# Mutating a nanobody against a HicA family toxin

The target is a HicA family toxin from a type II toxin-antitoxin system, or possibly one domain of it: MPKWKPCKRRVFIKKLVQLDFNVPEPGGRHFYMRHGTKVLTIPTNDEYSVPLLKMMIKELEKLIGRTITLEEWDKL

The starting binder is a nanobody of 118 residues: QVQLVESGGGLVQPGGSLRLSCVDSRSISDILSMNWYRQAPGKERELVAALLFDGITKYADSVKGRFTISRDNAKNTVYLQMRDLKPEDTAVYYCNLILFDPSRPNPWGQGTQVTVSS

The predicted pose of the binder on its target:
């Protein structure tokens, strides 16, 4: 049974591009990634802990308007 | 400072091909993505193609199947191979690198003009 696990920032970014986000744009201390007219801020951590990753997944879900299952996330 | 030099632009007939080159004079090893953008007169700059550190590519819908991004690590060069060119592809093309450290300035090239006209 798969579980949420920590995620490297570079892997998180790659998965967002596979979800049809544009490549990151630097904006001062953070990257920003666009999906249509909406923008997601990418924290500067090199690796996202499970609690932080889950918070970011919830923000991502709000932005794209659907849920993302662990199985889907793992396949990206 | 990192300098990018584009080349390969020019005037070409519809249906023709060009290969743009972008040479990184400094051999940056901390690159997240290598990108080509274009800007037509009176329009906003748009991403055309991107090549991520792990080999994943992304293309604008308007160029899918016609353009290919690639790199030659031995020459520190990123290419944009353009085929089946259309008048709508007329623009200044810029290469750009996105670095893993977002606080560092991203290098941009000076741009190279591509004109598709009969």
């Amino acid at each position: 049974m798969p579980k949420w696990k920590p995620c490297k920032r570079r892997v998180f970014i790659k998965k967002l591009v596979q979800l049809d986000f544009n490549v990151p744009e630097p904006g001062g201390r953070h990257f920003y990634m666009r999906h249509g007219t909406k923008v997601l801020t990418i924290p500067t951590n090199d690796e996202y802990s499970v609690p932080l990753l889950k918070m970011m997944i919830k923000e991502l879900e709000k932005l794209i308007g659907r849920t993302i299952t662990l199985e889907e996330w793992d396949k990206l | 400072q990192v300098q990018l030099v584009e080349s390969g632009g020019g005037l070409v007939q519809p249906g023709g091909s060009l290969r743009l080159s972008c040479v990184d004079s400094r051999s940056i090893s901390d690159i997240l993505s290598m990108n080509w953008y274009r800007q037509a007169p009176g329009k906003e700059r748009e991403l055309v193609a991107a090549l991520l550190f792990d080999g994943i590519t992304k293309y604008a819908d308007s160029v899918k199947g016609r353009f290919t991004i690639s790199r030659d690590n031995a020459k520190n060069t990123v290419y944009l191979q353009m085929r089946d060119l259309k008048p709508e592809d007329t623009a200044v093309y810029y290469c750009n690198l996105i670095l893993f450290d977002p606080s560092r300035p991203n290098p941009w090239g000076q741009g190279t003009q591509v004109t598709v006209s009969s």

Numbering is sequential along each chain and follows no antibody scheme. The site includes a target helix carrying basic Arg9, Arg10 and Lys14 alongside Ile13, Val17 and Gln18. The loops and strands from Asp20 to Phe31 add nonpolar surface at Val23, Pro24, Pro26 and Phe31.

The binder's CDR2 lies against the helix, CDR1 and CDR3 reach both the helix and target Phe31, and framework Leu47 rests on target Val23. All structures and binding outcomes here are computed, with none measured. Each design is built on the best so far, the reference, and compared with it.

## Tyrosine in place of Asn35, isoleucine in place of Asn106

The binder's Asn35 only grazes target Val23, as Asn106 does target Pro26. Put simply, the pair is predicted to make the binder stick much less tightly. No reliable bound structure emerges, so contacts cannot tell us why.

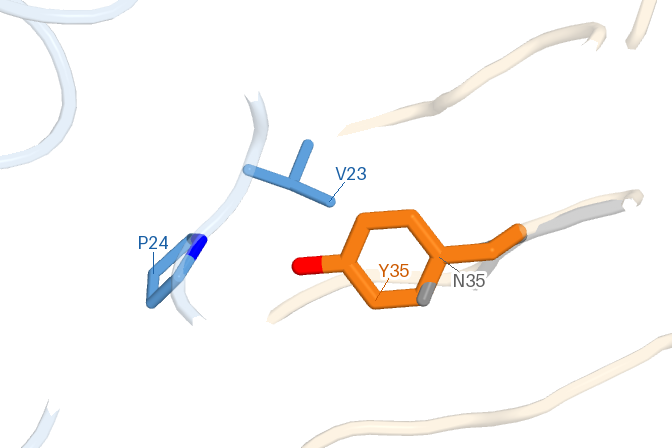
Tyrosine (orange) in place of Asn35 (gray), laid onto the earlier design's pose, with target Val23 and Pro24 (blue). In every panel, a dashed line is a polar contact in that particular model; the text follows the consensus of the predictions, so the two can differ.

## Aspartate in place of Phe53, tryptophan in place of Phe100

Both phenylalanines lie against target Arg10, and Phe100 also makes a backbone hydrogen bond to target Arg9. If these mutations are introduced, binding is expected to improve, and this design becomes the reference.

Asp53 forms a salt bridge with target Lys14, while Trp100 spreads over target Arg10, Ile13 and Lys14. The binder's Asp30 and Asp54 gain salt bridges to Arg10 and Lys14 respectively, though Leu32 and Ile56 lose some packing. Acids probably suit the helix's charged tips and the indole its hydrocarbon stems, but the two contributions cannot be separated here.

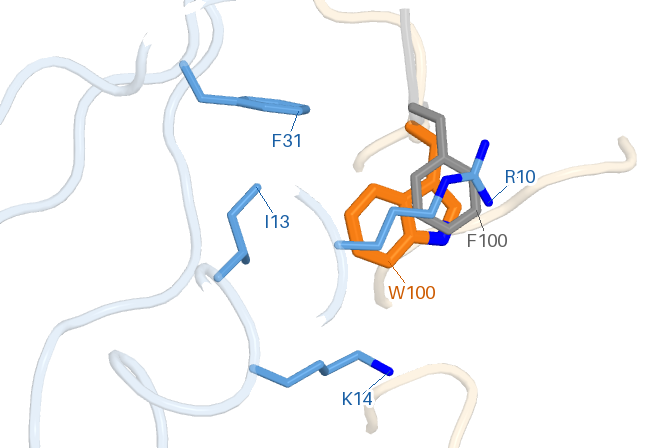
Tryptophan in place of Phe100, with target Arg10, Ile13, Lys14 and Phe31.

## Phenylalanine in place of Asp54, alanine in place of Ile98

Asp54 leans on target Lys14 and pairs with its charge; Ile98 covers target Val23 and Phe31. The short version is that predicted binding is worse.

Phe54 still touches Lys14, but both CDR2 salt bridges to it disappear, and Ala98 merely brushes target Pro24. Lost charge pairing, lost nonpolar bulk or both could be responsible.

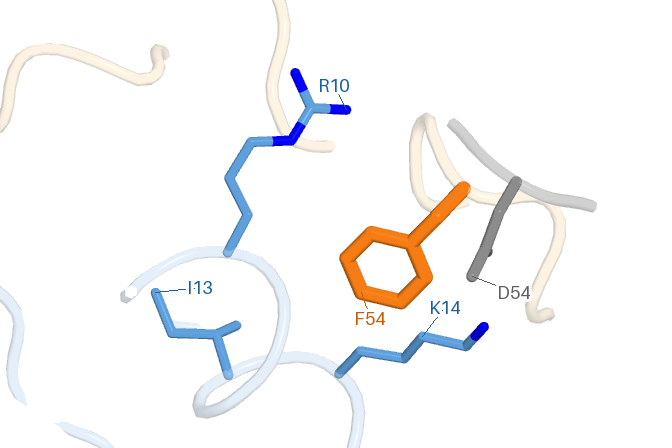
Phenylalanine in place of Asp54, with target Arg10, Ile13 and Lys14.

## Methionine in place of Leu32, aspartate in place of Trp100

Leu32 sits on target Pro24 and Phe31, and Trp100 on the helix. This design goes down as looser than the reference in the prediction.

Met32 adds target Ile13, and Asp100 forms salt bridges with target Arg9 and Arg10, while binder Asp30 loses its own. The new charge pairs may not repay the missing indole, although the methionine could share the blame.

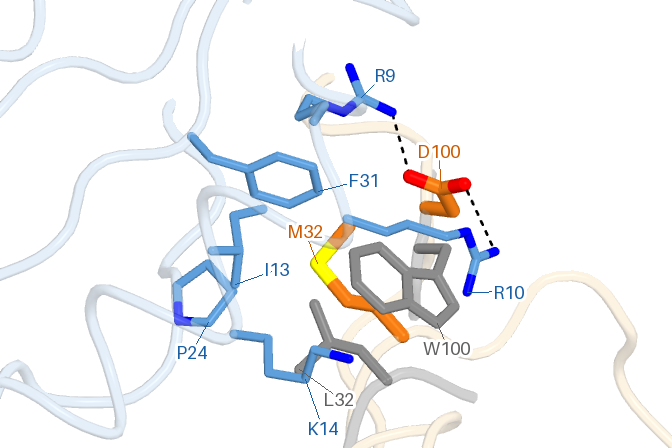
Aspartate in place of Trp100 and methionine in place of Leu32, with target Arg9, Arg10, Ile13 and Phe31.

## Tyrosine in place of Ser33, methionine in place of Asp53, tyrosine in place of Ile56

Ser33 hardly reaches target Val23, Asp53 pairs with target Lys14, and Ile56 touches target Gln18. Put simply, the modelled binder holds on far less tightly. Its placement is uncertain; losing the acid is a plausible cause, as is crowding by the added rings.

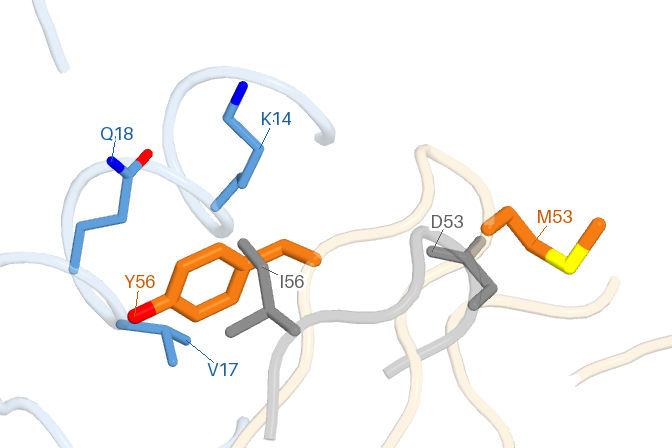
Tyrosine in place of Ile56 and methionine in place of Asp53, with target Lys14, Val17 and Gln18.

## Tyrosine in place of Leu52

Leu52, in CDR2, rests against target Lys14 and Val17. With tyrosine introduced, binding is predicted to improve, and the mutation is carried forward.

Tyr52 keeps both contacts and extends to target Val23, so the ring probably helps by spanning helix and loop. Elsewhere, binder Lys58 and Ser103 gain hydrogen bonds to the target backbone at Val17 and Gly28 respectively, while Ile56 leaves target Gln18.

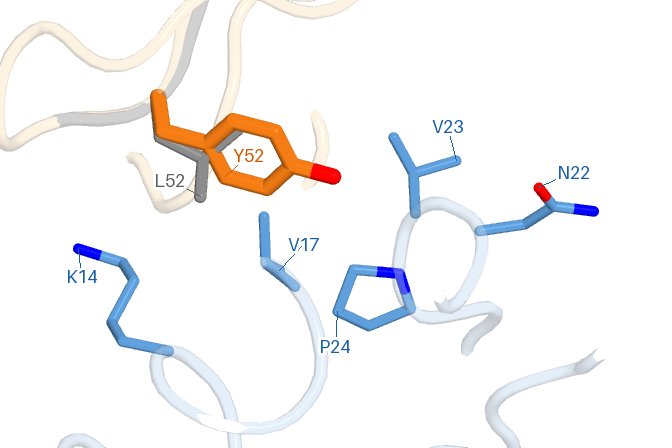
Tyrosine in place of Leu52, with target Lys14, Val17 and Val23.

## Serine in place of Asp53

Asp53 makes a salt bridge from CDR2 to target Lys14. In short, expect much worse binding.

Ser53 scarcely meets the lysine, and binder Lys58 loses its hydrogen bond to target Val17. As a single mutation, this is good evidence that the acid matters: serine is polar but lacks both the charge and the reach.

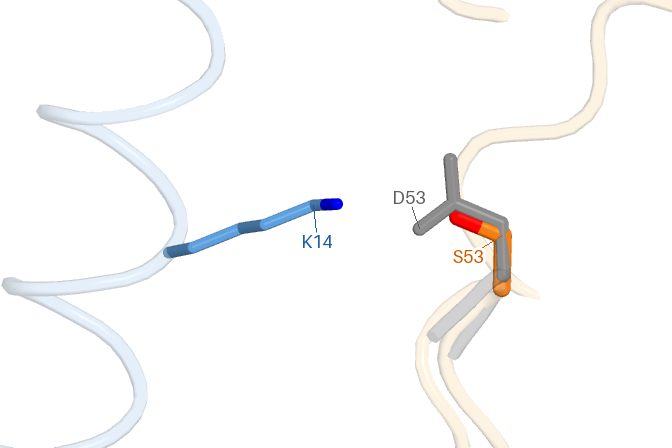
Serine in place of Asp53, with target Lys14.

## Phenylalanine in place of both Asp53 and Trp100

Asp53 pairs with target Lys14, and Trp100 covers target Arg10, Ile13 and Lys14. Restoring the starting residues registers as far looser than the reference in the computation. There is no dependable complex to inspect, but the result agrees with the earlier gain from the opposite exchange.

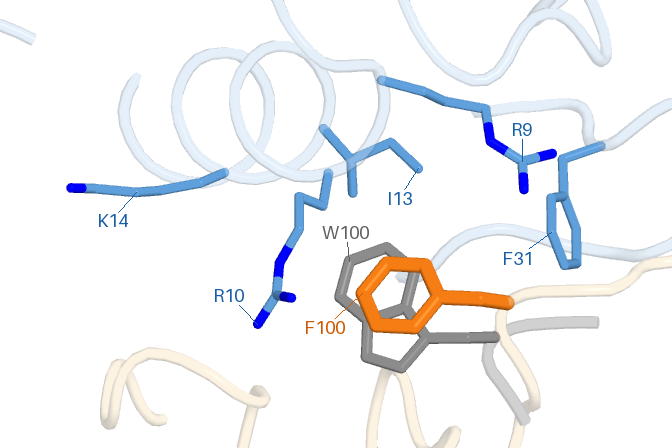
Phenylalanine in place of Trp100, with target Arg9, Arg10, Ile13 and Lys14.

## Arginine in place of Tyr52

Tyr52 lies across target Lys14, Val17 and Val23. Put simply, arginine is predicted to make the binder stick far less well. The model finds no convincing arrangement, but a positive charge beside a lysine and two valines is probably a poor match.

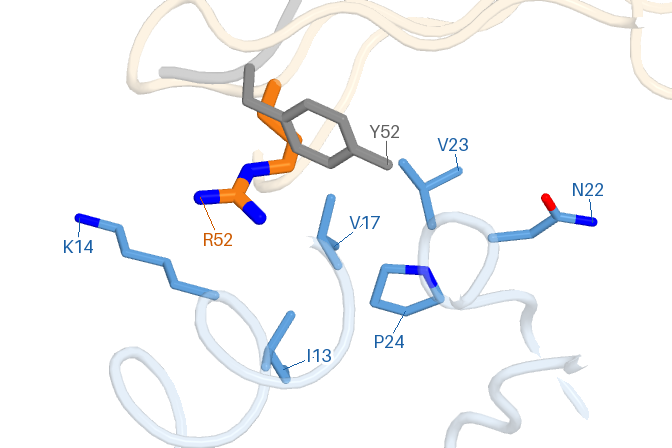
Arginine in place of Tyr52, with target Lys14, Val17 and Val23.

## Serine in place of Asp54

Asp54 both touches target Lys14 and forms a salt bridge with it. If serine goes in, binding is expected to weaken greatly.

Ser54 keeps the packing and loses the salt bridge, with no other contact changing. That points fairly cleanly to the charge, and suggests that neighbouring Asp53 cannot make up for it.

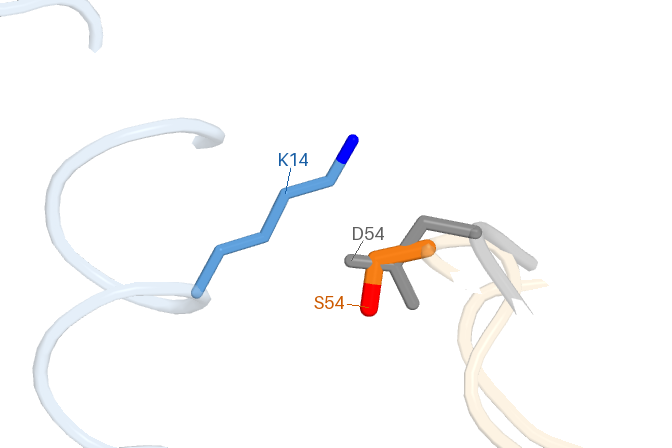
Serine in place of Asp54, with target Lys14.

## Glutamate in place of Trp100

From CDR3, Trp100 lies over target Arg10, Ile13 and Lys14. The short version for glutamate is much worse predicted binding. No trustworthy pose results. Despite the basic surroundings, this position seems to need broad nonpolar surface more than another acid.

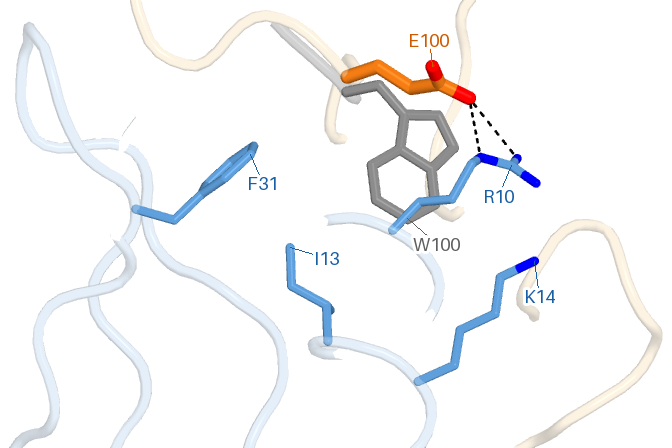
Glutamate in place of Trp100, with target Arg10, Ile13, Lys14 and Phe31.

## Methionine in place of Tyr52

The tyrosine connects target Lys14 and Val17 with Val23 in the loop. Methionine comes out looser than the reference in the model.

Met52 touches the same residues, and contacts elsewhere are both gained and lost, so they do not explain the drop. A rigid ring may simply fill this space better than a flexible chain.

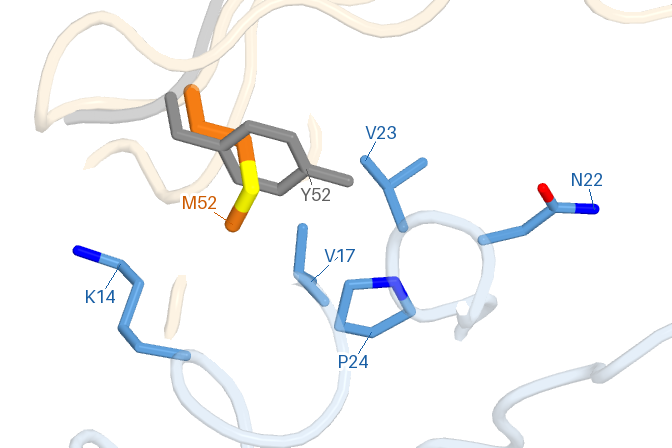
Methionine in place of Tyr52, with target Lys14, Val17 and Val23.

## Histidine in place of Asp30

Asp30, in CDR1, forms a salt bridge with target Arg10. Put simply, histidine is expected to loosen the binder's hold. His30 makes no persistent contact with the target, so the lost charge pair is the likely cost.

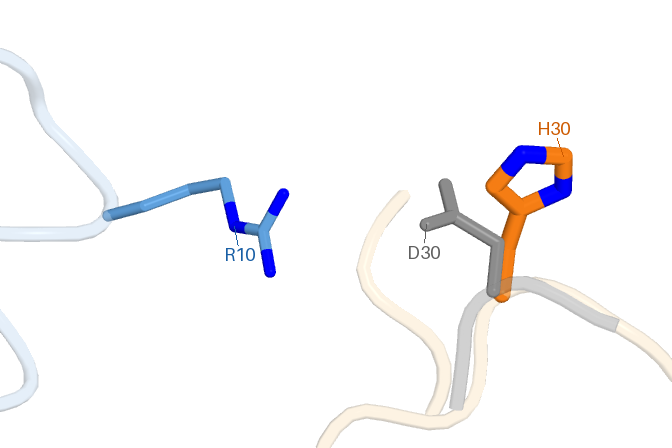
Histidine in place of Asp30, with target Arg10.

## Valine in place of Asp54, tyrosine in place of Ser103

Asp54 pairs with target Lys14, and Ser103 shares a main-chain hydrogen bond with target Gly28. If both are replaced, predicted binding falls sharply. The binder cannot be placed reliably. Removing the acid could be enough, judging by serine at 54, so the tyrosine's effect remains unknown.

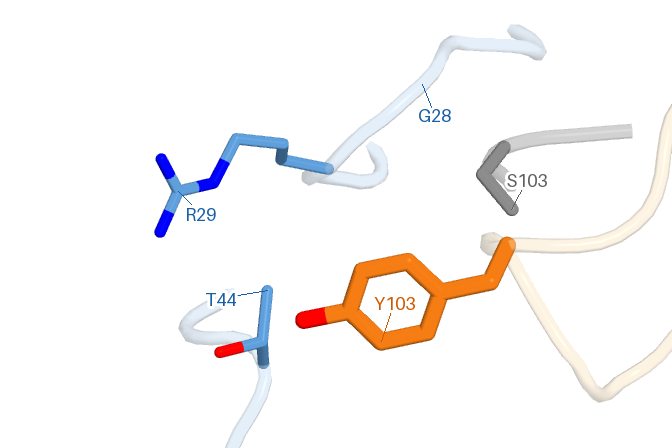
Tyrosine in place of Ser103, with target Gly28, Arg29 and Thr44.

## Proline in place of Asp30, histidine in place of Asp54

These aspartates pair with target Arg10 and Lys14 respectively. In brief, computed binding is far worse. The bound geometry is unresolved, but the design removes two acids whose separate replacements are each costly, and proline may also distort CDR1.

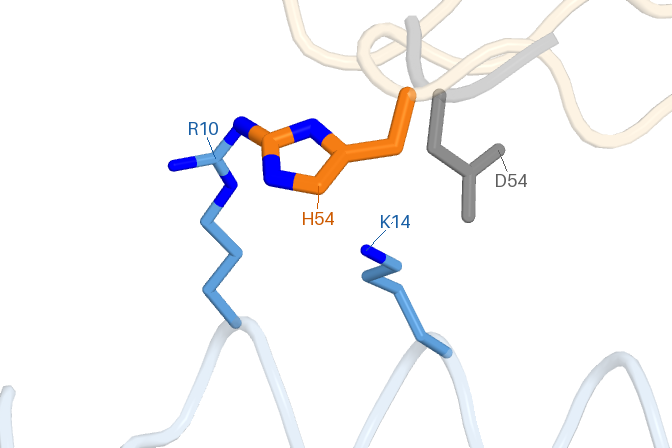
Histidine in place of Asp54, with target Arg10 and Lys14.

## Leucine in place of Tyr52, phenylalanine in place of Trp100

Tyr52 reaches from the helix to target Val23, while Trp100 covers target Arg10, Ile13 and Lys14. This double reversion is predicted to be far looser than the reference.

Leu52 falls short of Val23. Phe100 keeps Arg10 and regains the backbone hydrogen bond to target Arg9, but leaves Ile13 and Lys14. The aspartates are all still present, so charge pairing apparently needs the larger rings beside it.

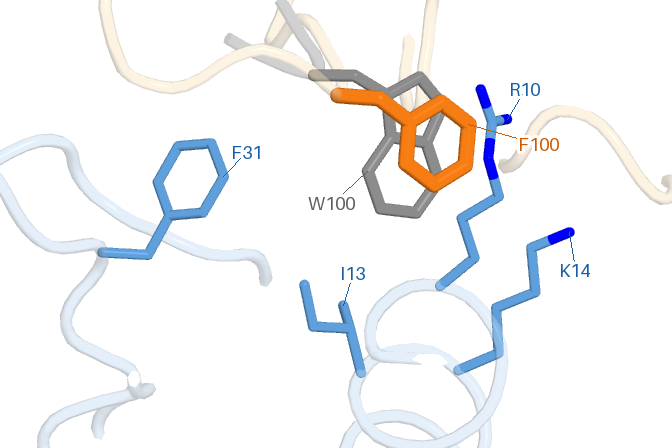
Phenylalanine in place of Trp100, with target Arg10, Ile13, Lys14 and Phe31.

## Arginine in place of Lys58, leucine in place of Ile98, proline in place of Leu99

Lys58 touches target Val17 and hydrogen bonds to its backbone. Ile98 sits on target Val23 and Phe31, and Leu99 just skims Phe31. Put simply, the three together are predicted to make the binder stick more tightly, and all pass into the reference.

Arg58 keeps the hydrogen bond, Leu98 holds Phe31 while trading Val23 for target Pro24 and Pro26, and Pro99 stays peripheral. Binder Ser103 loses its bond to target Gly28. Leucine may fit the proline-rich patch better and Pro99 may stiffen CDR3, but no single mutation can claim the gain.

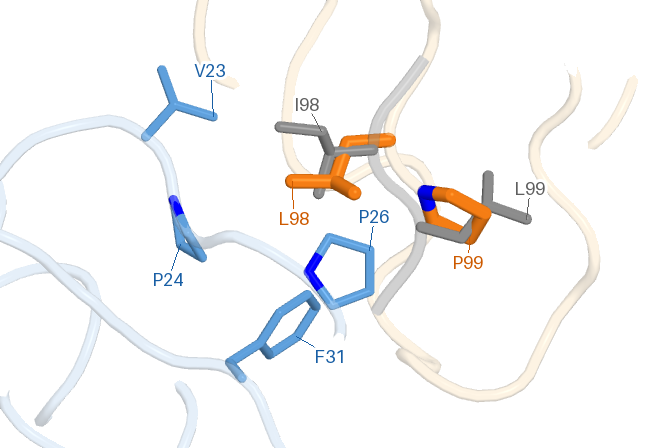
Leucine in place of Ile98 and proline in place of Leu99, with target Val23, Pro24, Pro26 and Phe31.

## Aspartate in place of Ala50, leucine in place of Asp53

Ala50 lies at the fringe of target Val23, and Asp53 pairs with target Lys14. If these mutations are made, binding is expected to weaken greatly. Without a credible complex we can only infer why: a useful salt bridge is removed, and a charge lands near nonpolar surface.

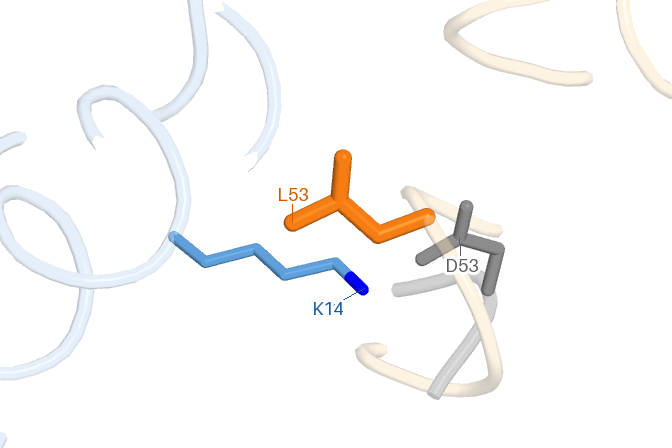
Leucine in place of Asp53, with target Lys14.

## Lysine in place of Arg58, tryptophan in place of Leu98

Arg58 bonds to the backbone of target Val17, and Leu98 nestles against target Pro24, Pro26 and Phe31. The short version is far worse binding in the prediction.

Lys58 keeps the hydrogen bond and adds a salt bridge to target Asp20, and binder Tyr37 picks up target Glu25. Trp98, however, retains only Pro26. The indole may be too bulky for this patch, though its effect is not isolated from the lysine's.

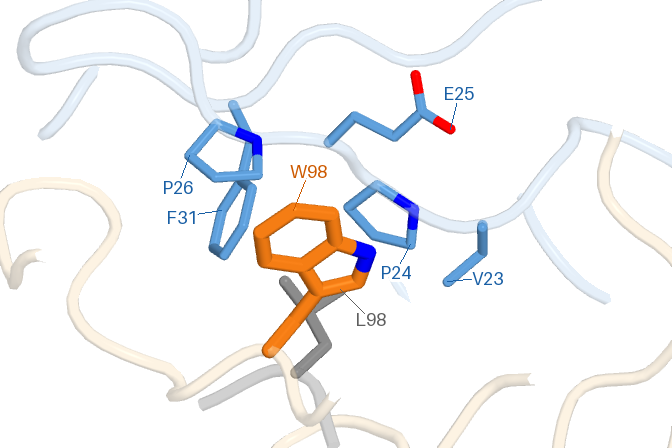
Tryptophan in place of Leu98, with target Pro24, Glu25, Pro26 and Phe31.

## The resulting nanobody and what the target wants

The best design overall carries Tyr52, Asp53, Arg58, Leu98, Pro99 and Trp100: QVQLVESGGGLVQPGGSLRLSCVDSRSISDILSMNWYRQAPGKERELVAALYDDGITRYADSVKGRFTISRDNAKNTVYLQMRDLKPEDTAVYYCNLLPWDPSRPNPWGQGTQVTVSS

Its interface is modelled with confidence, and it is predicted to bind far better than the starting nanobody.

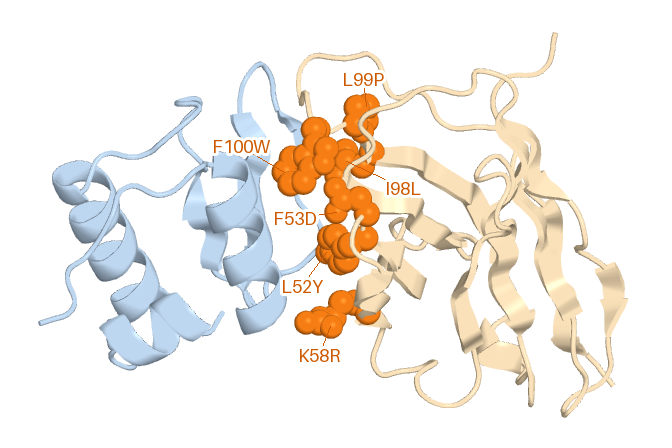
The final complex, with the target pale blue, the binder pale orange and side chains that differ from the start as orange spheres.

The predictions favor acids facing the basic helix: binder Asp53 and Asp54 together on target Lys14, and Asp30 on target Arg10. Beside them they favor large aromatics, with tryptophan at 100 across target Arg10, Ile13 and Lys14, and tyrosine at 52 over target Val17 and Val23.

The target's nonpolar surface from Val23 to Phe31 is met by moderately sized hydrophobic residues, the binder's Leu32, Leu47, Leu98 and Pro102, while position 58 donates a hydrogen bond to the backbone of target Val17. Arg58, Leu98 and Pro99 are supported only as a set.

The predictions argue against removing any of the three aspartates, putting an acid at 100, or exchanging the ring at 52 for a flexible or positive side chain. More tentatively, they disfavor very small or very large residues at 98. Extra salt bridges do not rescue predicted binding in the designs that give up packing at 98 or 100.